# Designing a minibinder against a Methyloversatilis tail terminator

The target is the tail terminator from Methyloversatilis, or possibly one domain of it.

Target sequence: MSRARIRKLFESRLKNWADSETPAVPIAWENTNFDPPKGQPWMRCTLIPADTESEYVEGADRRYVGVLALNLFVPRGQGAGPAEAIVAELEALFPANLTLTDSGFTVRTTTPLSAGRADPEPDVFGVPMSLRYYAQT

Starting binder sequence: DDRYADLSEFELRQQIQTLELALRLLAEEAEESDDDEDELEAYREEWEALQEQLQEIEEAYREARRRRRAQQ

Backbone model:
Amino acid sequence: MSRARIRKLFESRLKNWADSETPAVPIAWENTNFDPPKGQPWMRCTLIPADTESEYVEGADRRYVGVLALNLFVPRGQGAGPAEAIVAELEALFPANLTLTDSGFTVRTTTPLSAGRADPEPDVFGVPMSLRYYAQT
Amino acid sequence: DDRYADLSEFELRQQIQTLELALRLLAEEAEESDDDEDELEAYREEWEALQEQLQEIEEAYREARRRRRAQQ
């Protein structure tokens, strides 16, 4: 299924980045059990398809569009710098017109990853981020 | 549905913000589009799908807030 391939391509790229960080950045993937860590940054990753229901009709060349949503959560008390550094790395990881390919299937980002306004809570600092993607078979 | 069942009130608010950002970017792209009727229809369909998702998340968020306030 093309949605599963889209998900795998984005999640693999993000996971490789997260695992290479020091310390590694834990990620809450969709529909998995996840215990948010204490005292360190972590993220939630969500793929939000926005293509039509005709995707359930198998076999035809299809246009796939949607959003990759990333939510960064950072402990408060260390200023804005740690969150800003992670956001900058993620923006560089997901520029506009990035192409990801799996055996001839290609997904392209149509916007760069863009960060919204930081959203503070007493203990946690949240940063919403999103990009739009496109794939066609 | 199950996508939002385990999210906290704060996480739901964050999801709303990611979708609002995506909708804003989509609208800007559609405004700059040069007119292909099929392309404009595709933008509209995408916008409607994202709006439906946003409405679902907003309802989940309001319910979470209502529950928290009832416990105070």

All structures and outcomes here come from computational prediction, and none has been checked by experiment.

## 1. A49T

A49, in the binder's second helix, rests against target loop residue A50. What does threonine do here?

The substitution is predicted to stabilize the complex, and the mutant becomes the incumbent. T49 still touches target A50, perhaps filling the space more fully. Elsewhere, binder L25 gains packing on target T111, though binder E45 comes near the like-charged target E55.

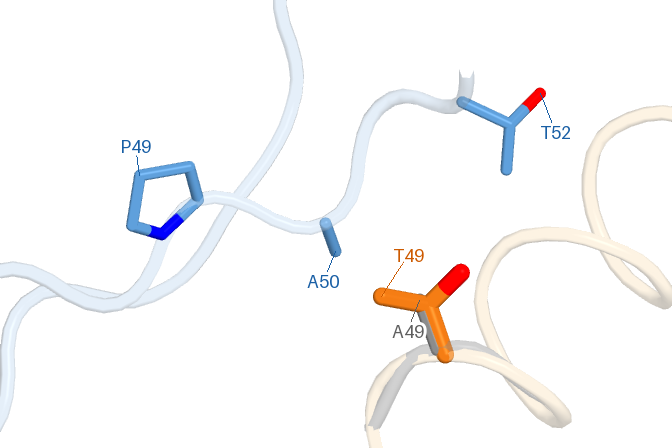
A49T beside target P49, A50 and T52, with the old side chain gray, the new one orange and target residues blue. Here and below, any dashes link polar atoms that lie close in one sampled model; the text goes by what most predictions agree on, which may be fewer bonds.

## 2. Q14N, L21F and T49Y

In the binder's first helix, Q14 hydrogen-bonds to target N71 and D119, and L21 lies on target S114, A115, M129 and S130. Binder T49 meets target A50. How do a shorter amide and two aromatic rings fare?

They are computed to be strongly unfavorable, and the incumbent stays. No reliable binding arrangement emerges. Crowding by the rings or lost reach at position 14 could be responsible.

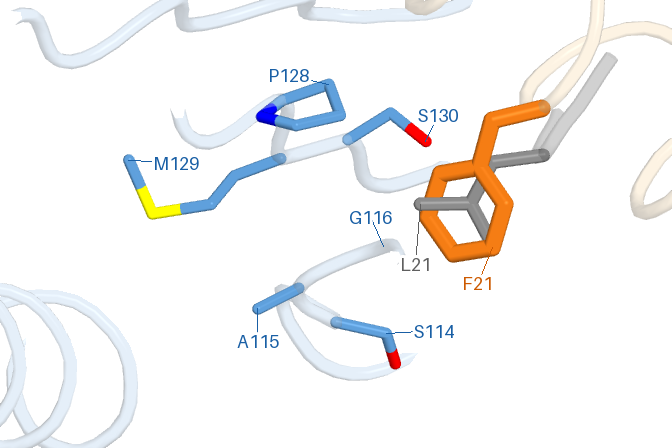
L21F near target S114, A115, G116 and P128 to S130.

## 3. R13H and L26A

Binder R13 forms salt bridges with target D119 and E121, while L26, farther along the first helix, leans on target R132. What follows from shortening both?

This mutant is far inferior by the score and is dropped. Its position on the target is uncertain. Histidine is mostly uncharged and alanine offers little packing surface, but the two effects cannot be separated.

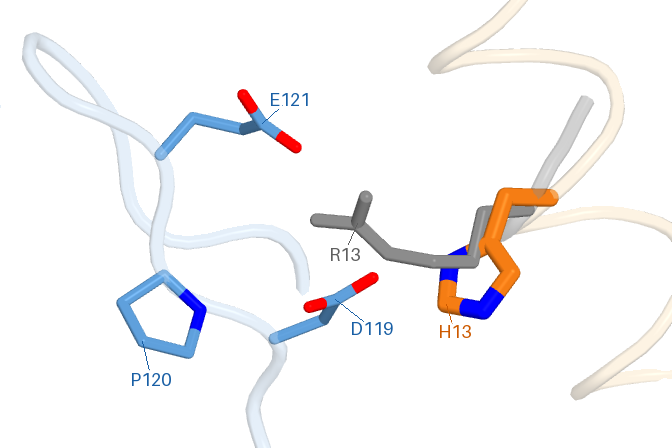
R13H with target D119, P120 and E121.

## 4. T18N

Midway along the first helix, binder T18 packs on target A69 and P128 and makes a backbone hydrogen bond with target S130. How does asparagine compare?

It is predicted to boost binding and joins the incumbent. N18 keeps those contacts and adds hydrogen bonds to target N71 and S130 and to the backbone of target L70 and M129. Its amide can both donate and accept, which probably lets it link these strands and outweighs a few contacts lost elsewhere.

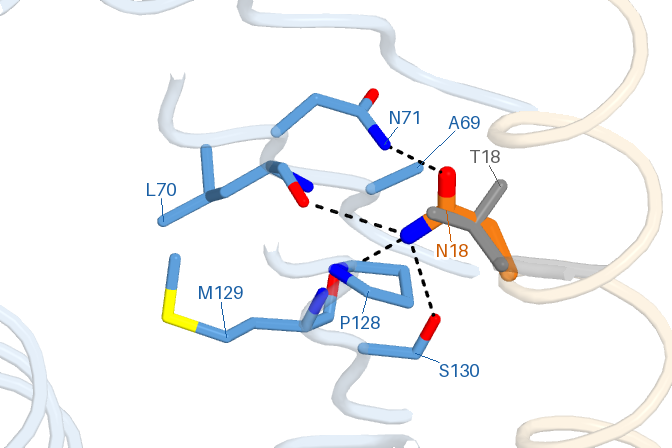
T18N among target A69 to N71 and P128 to S130.

## 5. Q17K

Binder Q17, in the first helix, hydrogen-bonds to target D119 and touches target P128. What does a positive charge do here?

The score is essentially unchanged, so Q17 remains. K17 packs on both target residues but makes neither a hydrogen bond nor a salt bridge. Added packing may offset the lost bond.

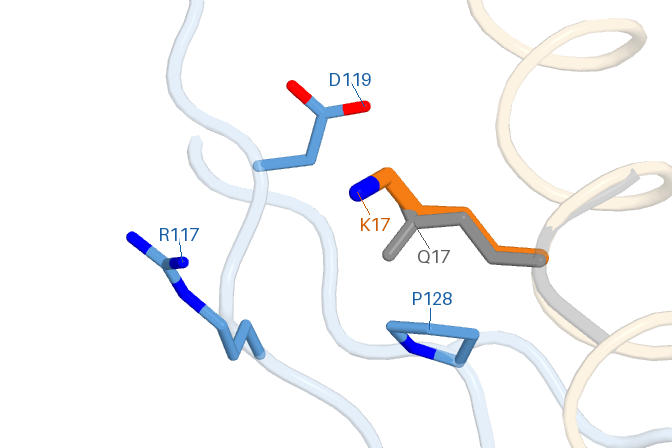
Q17K alongside target R117, D119 and P128.

## 6. A42D

A42, in the binder's second helix, only grazes target R63. What happens when it becomes acidic?

The substitution is computed to be neutral and is not adopted here. D42 packs on target R63 and forms a salt bridge with it. Such pairs often gain little at the edge of an interface, where water competes for both charges.

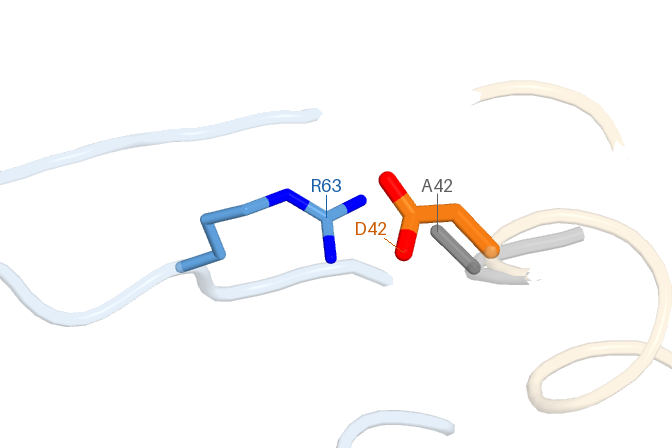
A42D opposite target R63.

## 7. L7W, L26V and A42D

L7, in the loop before the binder's first helix, lies against target R44. Binder L26 contacts target R132, and A42 skims target R63. How does this combination do?

It is superior by the score, and all three substitutions carry forward. W7 and V26 keep their predecessors' partners, and D42 pairs with target R63. Binder E11 gains packing on target R44 and F73, while Q15 and Q17 each lose a hydrogen bond.

A42D was neutral alone, so the gain probably involves one of the others. Tryptophan's broad ring suits an arginine neighbor, but its effect is not isolated.

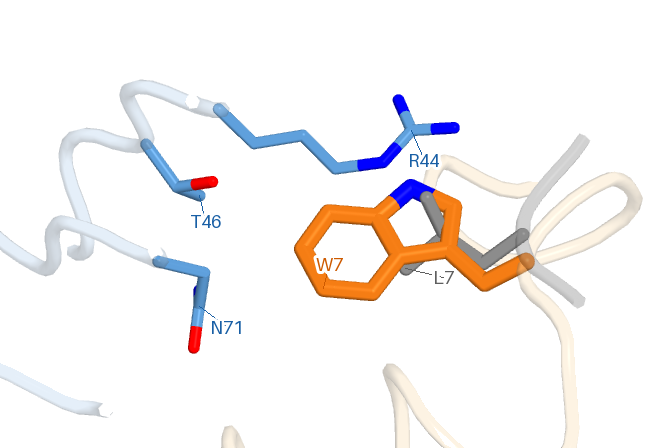
L7W near target R44, T46 and N71.

## 8. F10R and Q14M

Early in the first helix, binder F10 sits among target F73, D119, E121, V124 and G126. Binder Q14 now touches target G126 and P128 and hydrogen-bonds to the backbone of target V127. What if position 10 turns charged and position 14 nonpolar?

Predicted binding holds level, and the incumbent stands. R10 forms a salt bridge with target D119 and bonds to nearby backbone, but leaves target F73. M14 spreads across target N71, F73, D119 and G126 to P128. These gains may be balanced by the loss of the ring and of packing at binder N18 and L50.

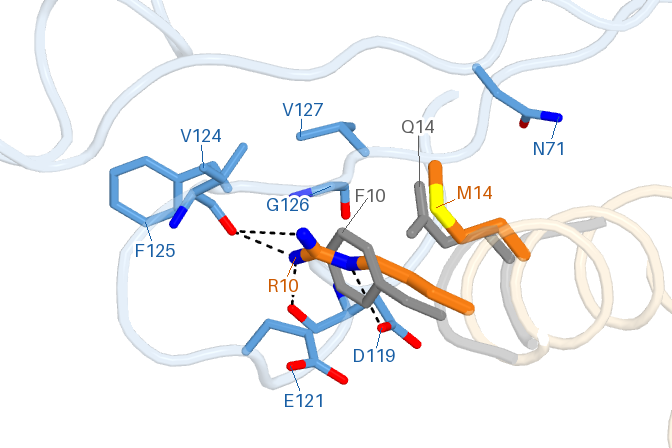
F10R and Q14M with target N71, D119, E121 and V124 to V127.

## 9. N18Q

Binder N18 currently packs on target A69, P128, M129 and S130 and hydrogen-bonds to the M129 backbone. What difference does one extra methylene make?

It is predicted to destabilize the complex severely, so N18 stays. Q18 bonds to target N71 and the backbone of target L70 and M129, but no longer packs on M129 or S130. Binder Q14 and Q17 also lose their bonds to target backbone. The longer side chain may nudge the helix out of place, although the contacts alone do not explain so large a drop.

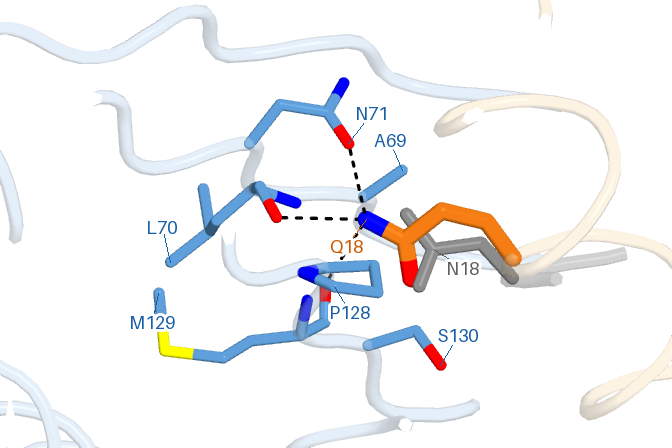
N18Q set against target A69 to N71 and P128 to S130.

## 10. F10H and Q14V

Binder F10 again starts beside target F73, D119, E121 and V124, and Q14 beside target G126 to P128. How do a polar ring and a small branched side chain perform?

The pair is computed to be favorable and enters the incumbent. H10 keeps ring contact with target F73 and V124 while hydrogen-bonding to the side chain and backbone of target D119. V14 packs on target N71, F73, D119, G126 and P128, and binder Q17 regains its bond to D119. Histidine may suit this partly greasy, partly acidic patch, but neither substitution can be credited separately.

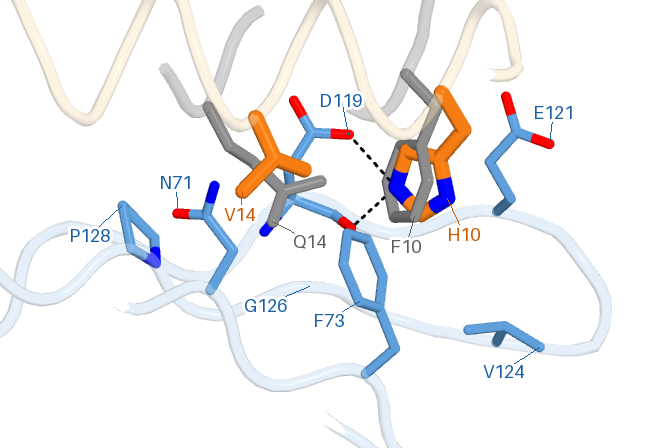
F10H and Q14V amid target N71, F73, D119, E121, V124, G126 and P128.

## 11. H10R, L21I and L50H

Binder H10 bonds to target D119, and L21 covers target S114, A115, M129 and S130. In the second helix, binder L50 packs on target A50 and V67. What comes of replacing all three?

The mutant is predicted to diminish binding and is set aside. R10 pairs with target D123 but gives up the D119 bonds, as does binder Q17. I21 only brushes the target, while H50 keeps leucine's partners. The looser hold on D119 and the thinner packing at position 21 are both plausible causes.

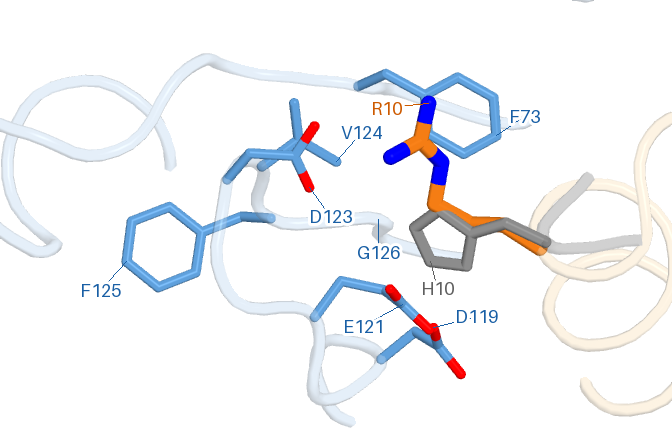
H10R near target F73, D119, E121 and D123 to G126.

## 12. L25I

In the first helix, binder L25 lies on target T111, S130 and L131. Does moving the side chain's branch matter?

It makes no appreciable difference to the score, and leucine is retained. I25 keeps target T111 and S130 but loses L131, and binder L21 slips off target S114. This spot seems to tolerate a modest change of shape.

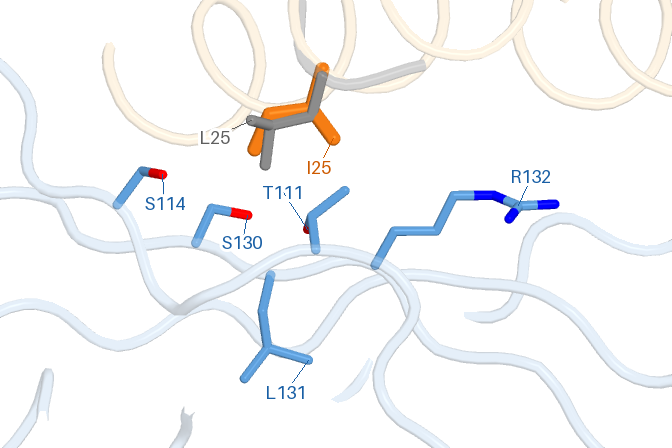
L25I facing target T111, S114 and S130 to R132.

## 13. R3P, R13K and Y43A

R3, in the binder's opening loop, forms a salt bridge with target E30 and bonds to the backbone of target L47, though it lies near the like-charged target R7. Binder R13 bridges target D119 and E121, and Y43, in the second helix, grazes target R132. How does the triple mutant compare?

It is computed to be unfavorable, leaving the incumbent in place. Neither P3 nor A43 makes lasting contact, and K13 keeps only target D119. Lost polar contacts may contribute, as may weaker support for the binder's own fold without the tyrosine.

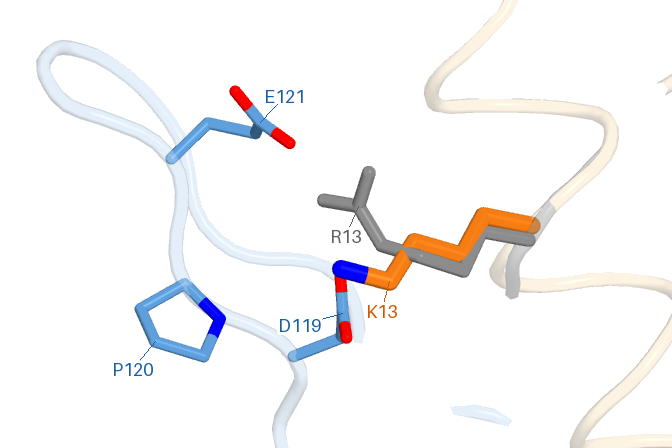
R13K next to target D119, P120 and E121.

## 14. R13K and Q53H

Binder R13 spans target D119 and E121, and Q53, in the second helix, rests on target I48. What do lysine and histidine do together?

Predicted stability stays about the same, and neither is kept. K13 pairs with target D119 alone, and H53 still meets target I48. The bridge to E121 appears dispensable, which suggests that the previous mutant's deficit involves R3P or Y43A.

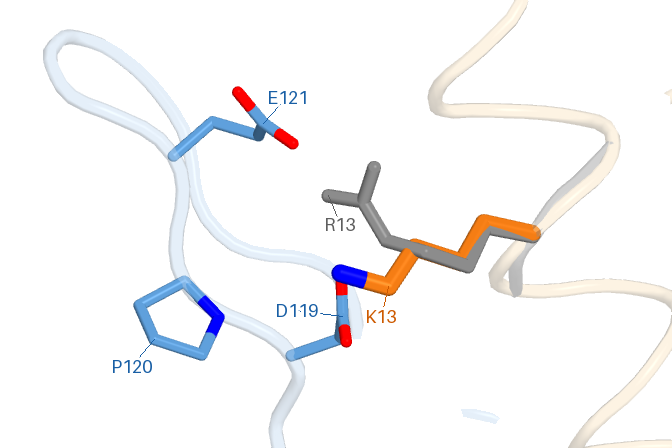
R13K by the target's D119 to E121 segment.

## 15. R13K and E45L

Binder R13 has its two acidic partners, and E45, in the second helix, hydrogen-bonds to target T52. What is the effect of pairing lysine with a nonpolar residue at 45?

The mutant ties with the incumbent, which remains. K13 again holds target D119, while L45 loses the hydrogen bond and merely skims target E55. The bond to T52 probably contributes little.

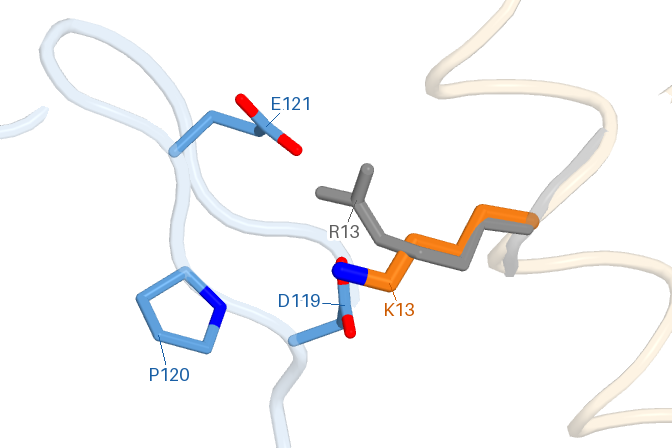
R13K shown with target D119, P120 and E121.

## 16. Q17K

With H10 and V14 now nearby, binder Q17 hydrogen-bonds to target D119 and packs on it and on target P128. How does lysine behave in this setting?

It is computed to be neutral, and glutamine stays. This time K17 does form a salt bridge with target D119, while keeping the packing. That aspartate already engages binder H10 and R13, so another charge may add little.

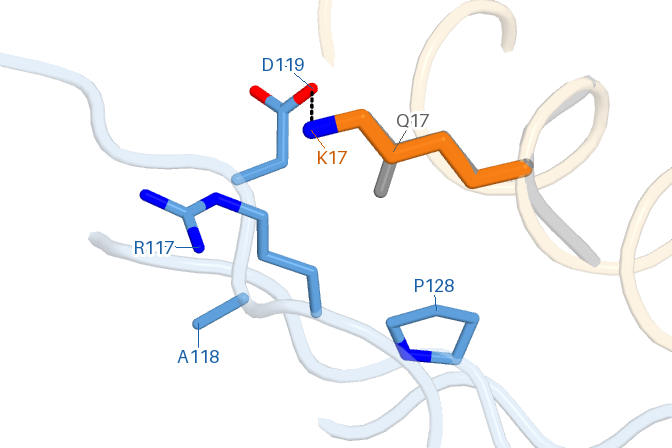
Q17K beside target R117 to D119 and P128.

## 17. W7F, R13K and Q15M

Binder W7 lies on target R44, R13 pairs with target D119 and E121, and Q15, in the first helix, hydrogen-bonds to target N71. What results from these three substitutions?

Predicted binding barely moves, so the incumbent is unchanged. F7 stays on target R44 and K13 on target D119. M15 exchanges the hydrogen bond for packing on target T46, I48 and A69, apparently an even trade, though opposing effects could be cancelling.

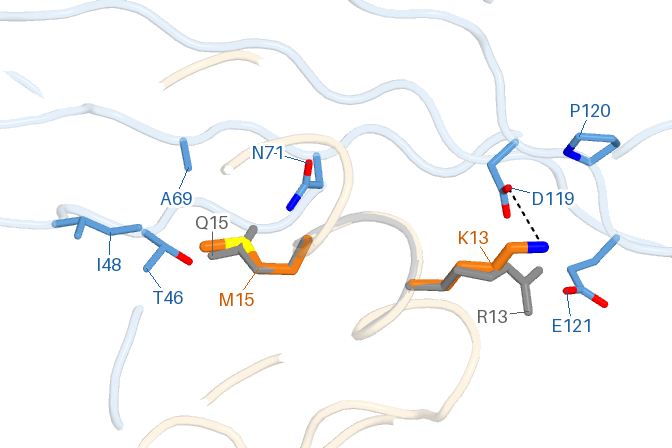
Q15M and R13K with target T46, I48, A69, N71 and D119 to E121.

## 18. Q53H

Binder Q53 touches target I48. What does histidine do here on its own?

The score is much as before, and the substitution is not taken up. H53 keeps the contact, which seems to need some bulk more than a particular polar group.

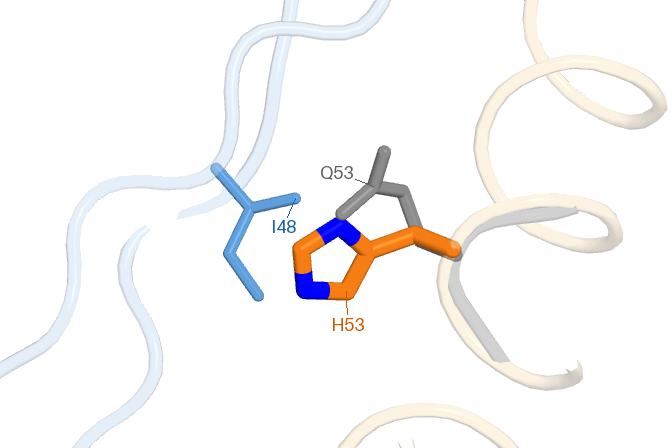
Q53H against target I48.

## 19. Q17I, N18E and Y43F

Binder Q17 bonds to target D119, N18 bonds to target N71, S130 and the backbone of L70 and M129, and Y43 brushes target R132. How do a nonpolar residue, an acid and a ring without its hydroxyl fare?

Together they are predicted to diminish binding sharply and are discarded. The model cannot place this mutant with confidence. N18E is a likely contributor, since glutamate is as long as the poorly tolerated glutamine and cannot donate hydrogen bonds when charged. Q17I also removes a polar partner for target D119.

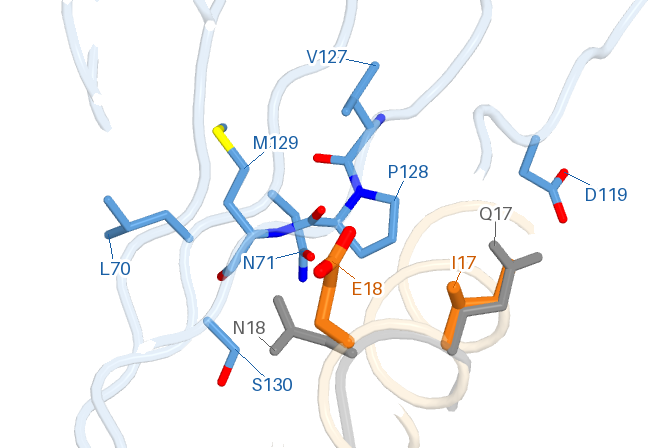
N18E and Q17I laid onto the earlier design's pose, with target L70, N71, D119 and V127 to S130.

## What the target wants

The best design is mutant 10, which carries L7W, F10H, Q14V, T18N, L26V, A42D and A49T. It is far superior to the starting binder by the score, and its interface is predicted with confidence.

Final binder sequence: DDRYADWSEHELRVQIQNLELALRLVAEEAEESDDDEDELEDYREEWETLQEQLQEIEEAYREARRRRRAQQ

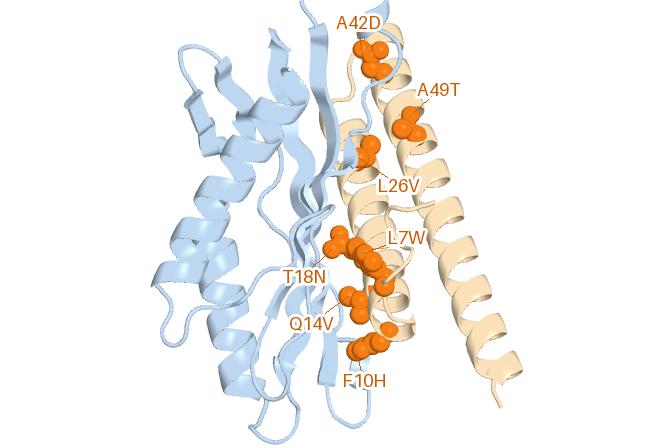
The final complex, with the target pale blue, the binder pale orange and side chains that differ from the start as orange spheres.

The predictions favor a first helix laid across the target's strands. The clearest preference is asparagine at binder position 18, bonding to target L70, N71, M129 and S130. Histidine at 10 with valine at 14 suits the patch around target F73 and D119. Position 13 accepts arginine or lysine, and position 17 glutamine or lysine, both facing target D119.

Around this core, the favored design has an aromatic ring at 7 against target R44, leucine at 21, a branched nonpolar residue at 25, and threonine at 49 against target A50. Extra salt bridges from binder positions 17 and 42 bring no computed gain alone.

The predictions argue most directly against lengthening residue 18. With less certainty, because the substitutions came in groups, they also disfavor reshaping L21, placing a large ring at 49, removing the charge at 13, cutting 26 down to alanine, and stripping away R3 and Y43.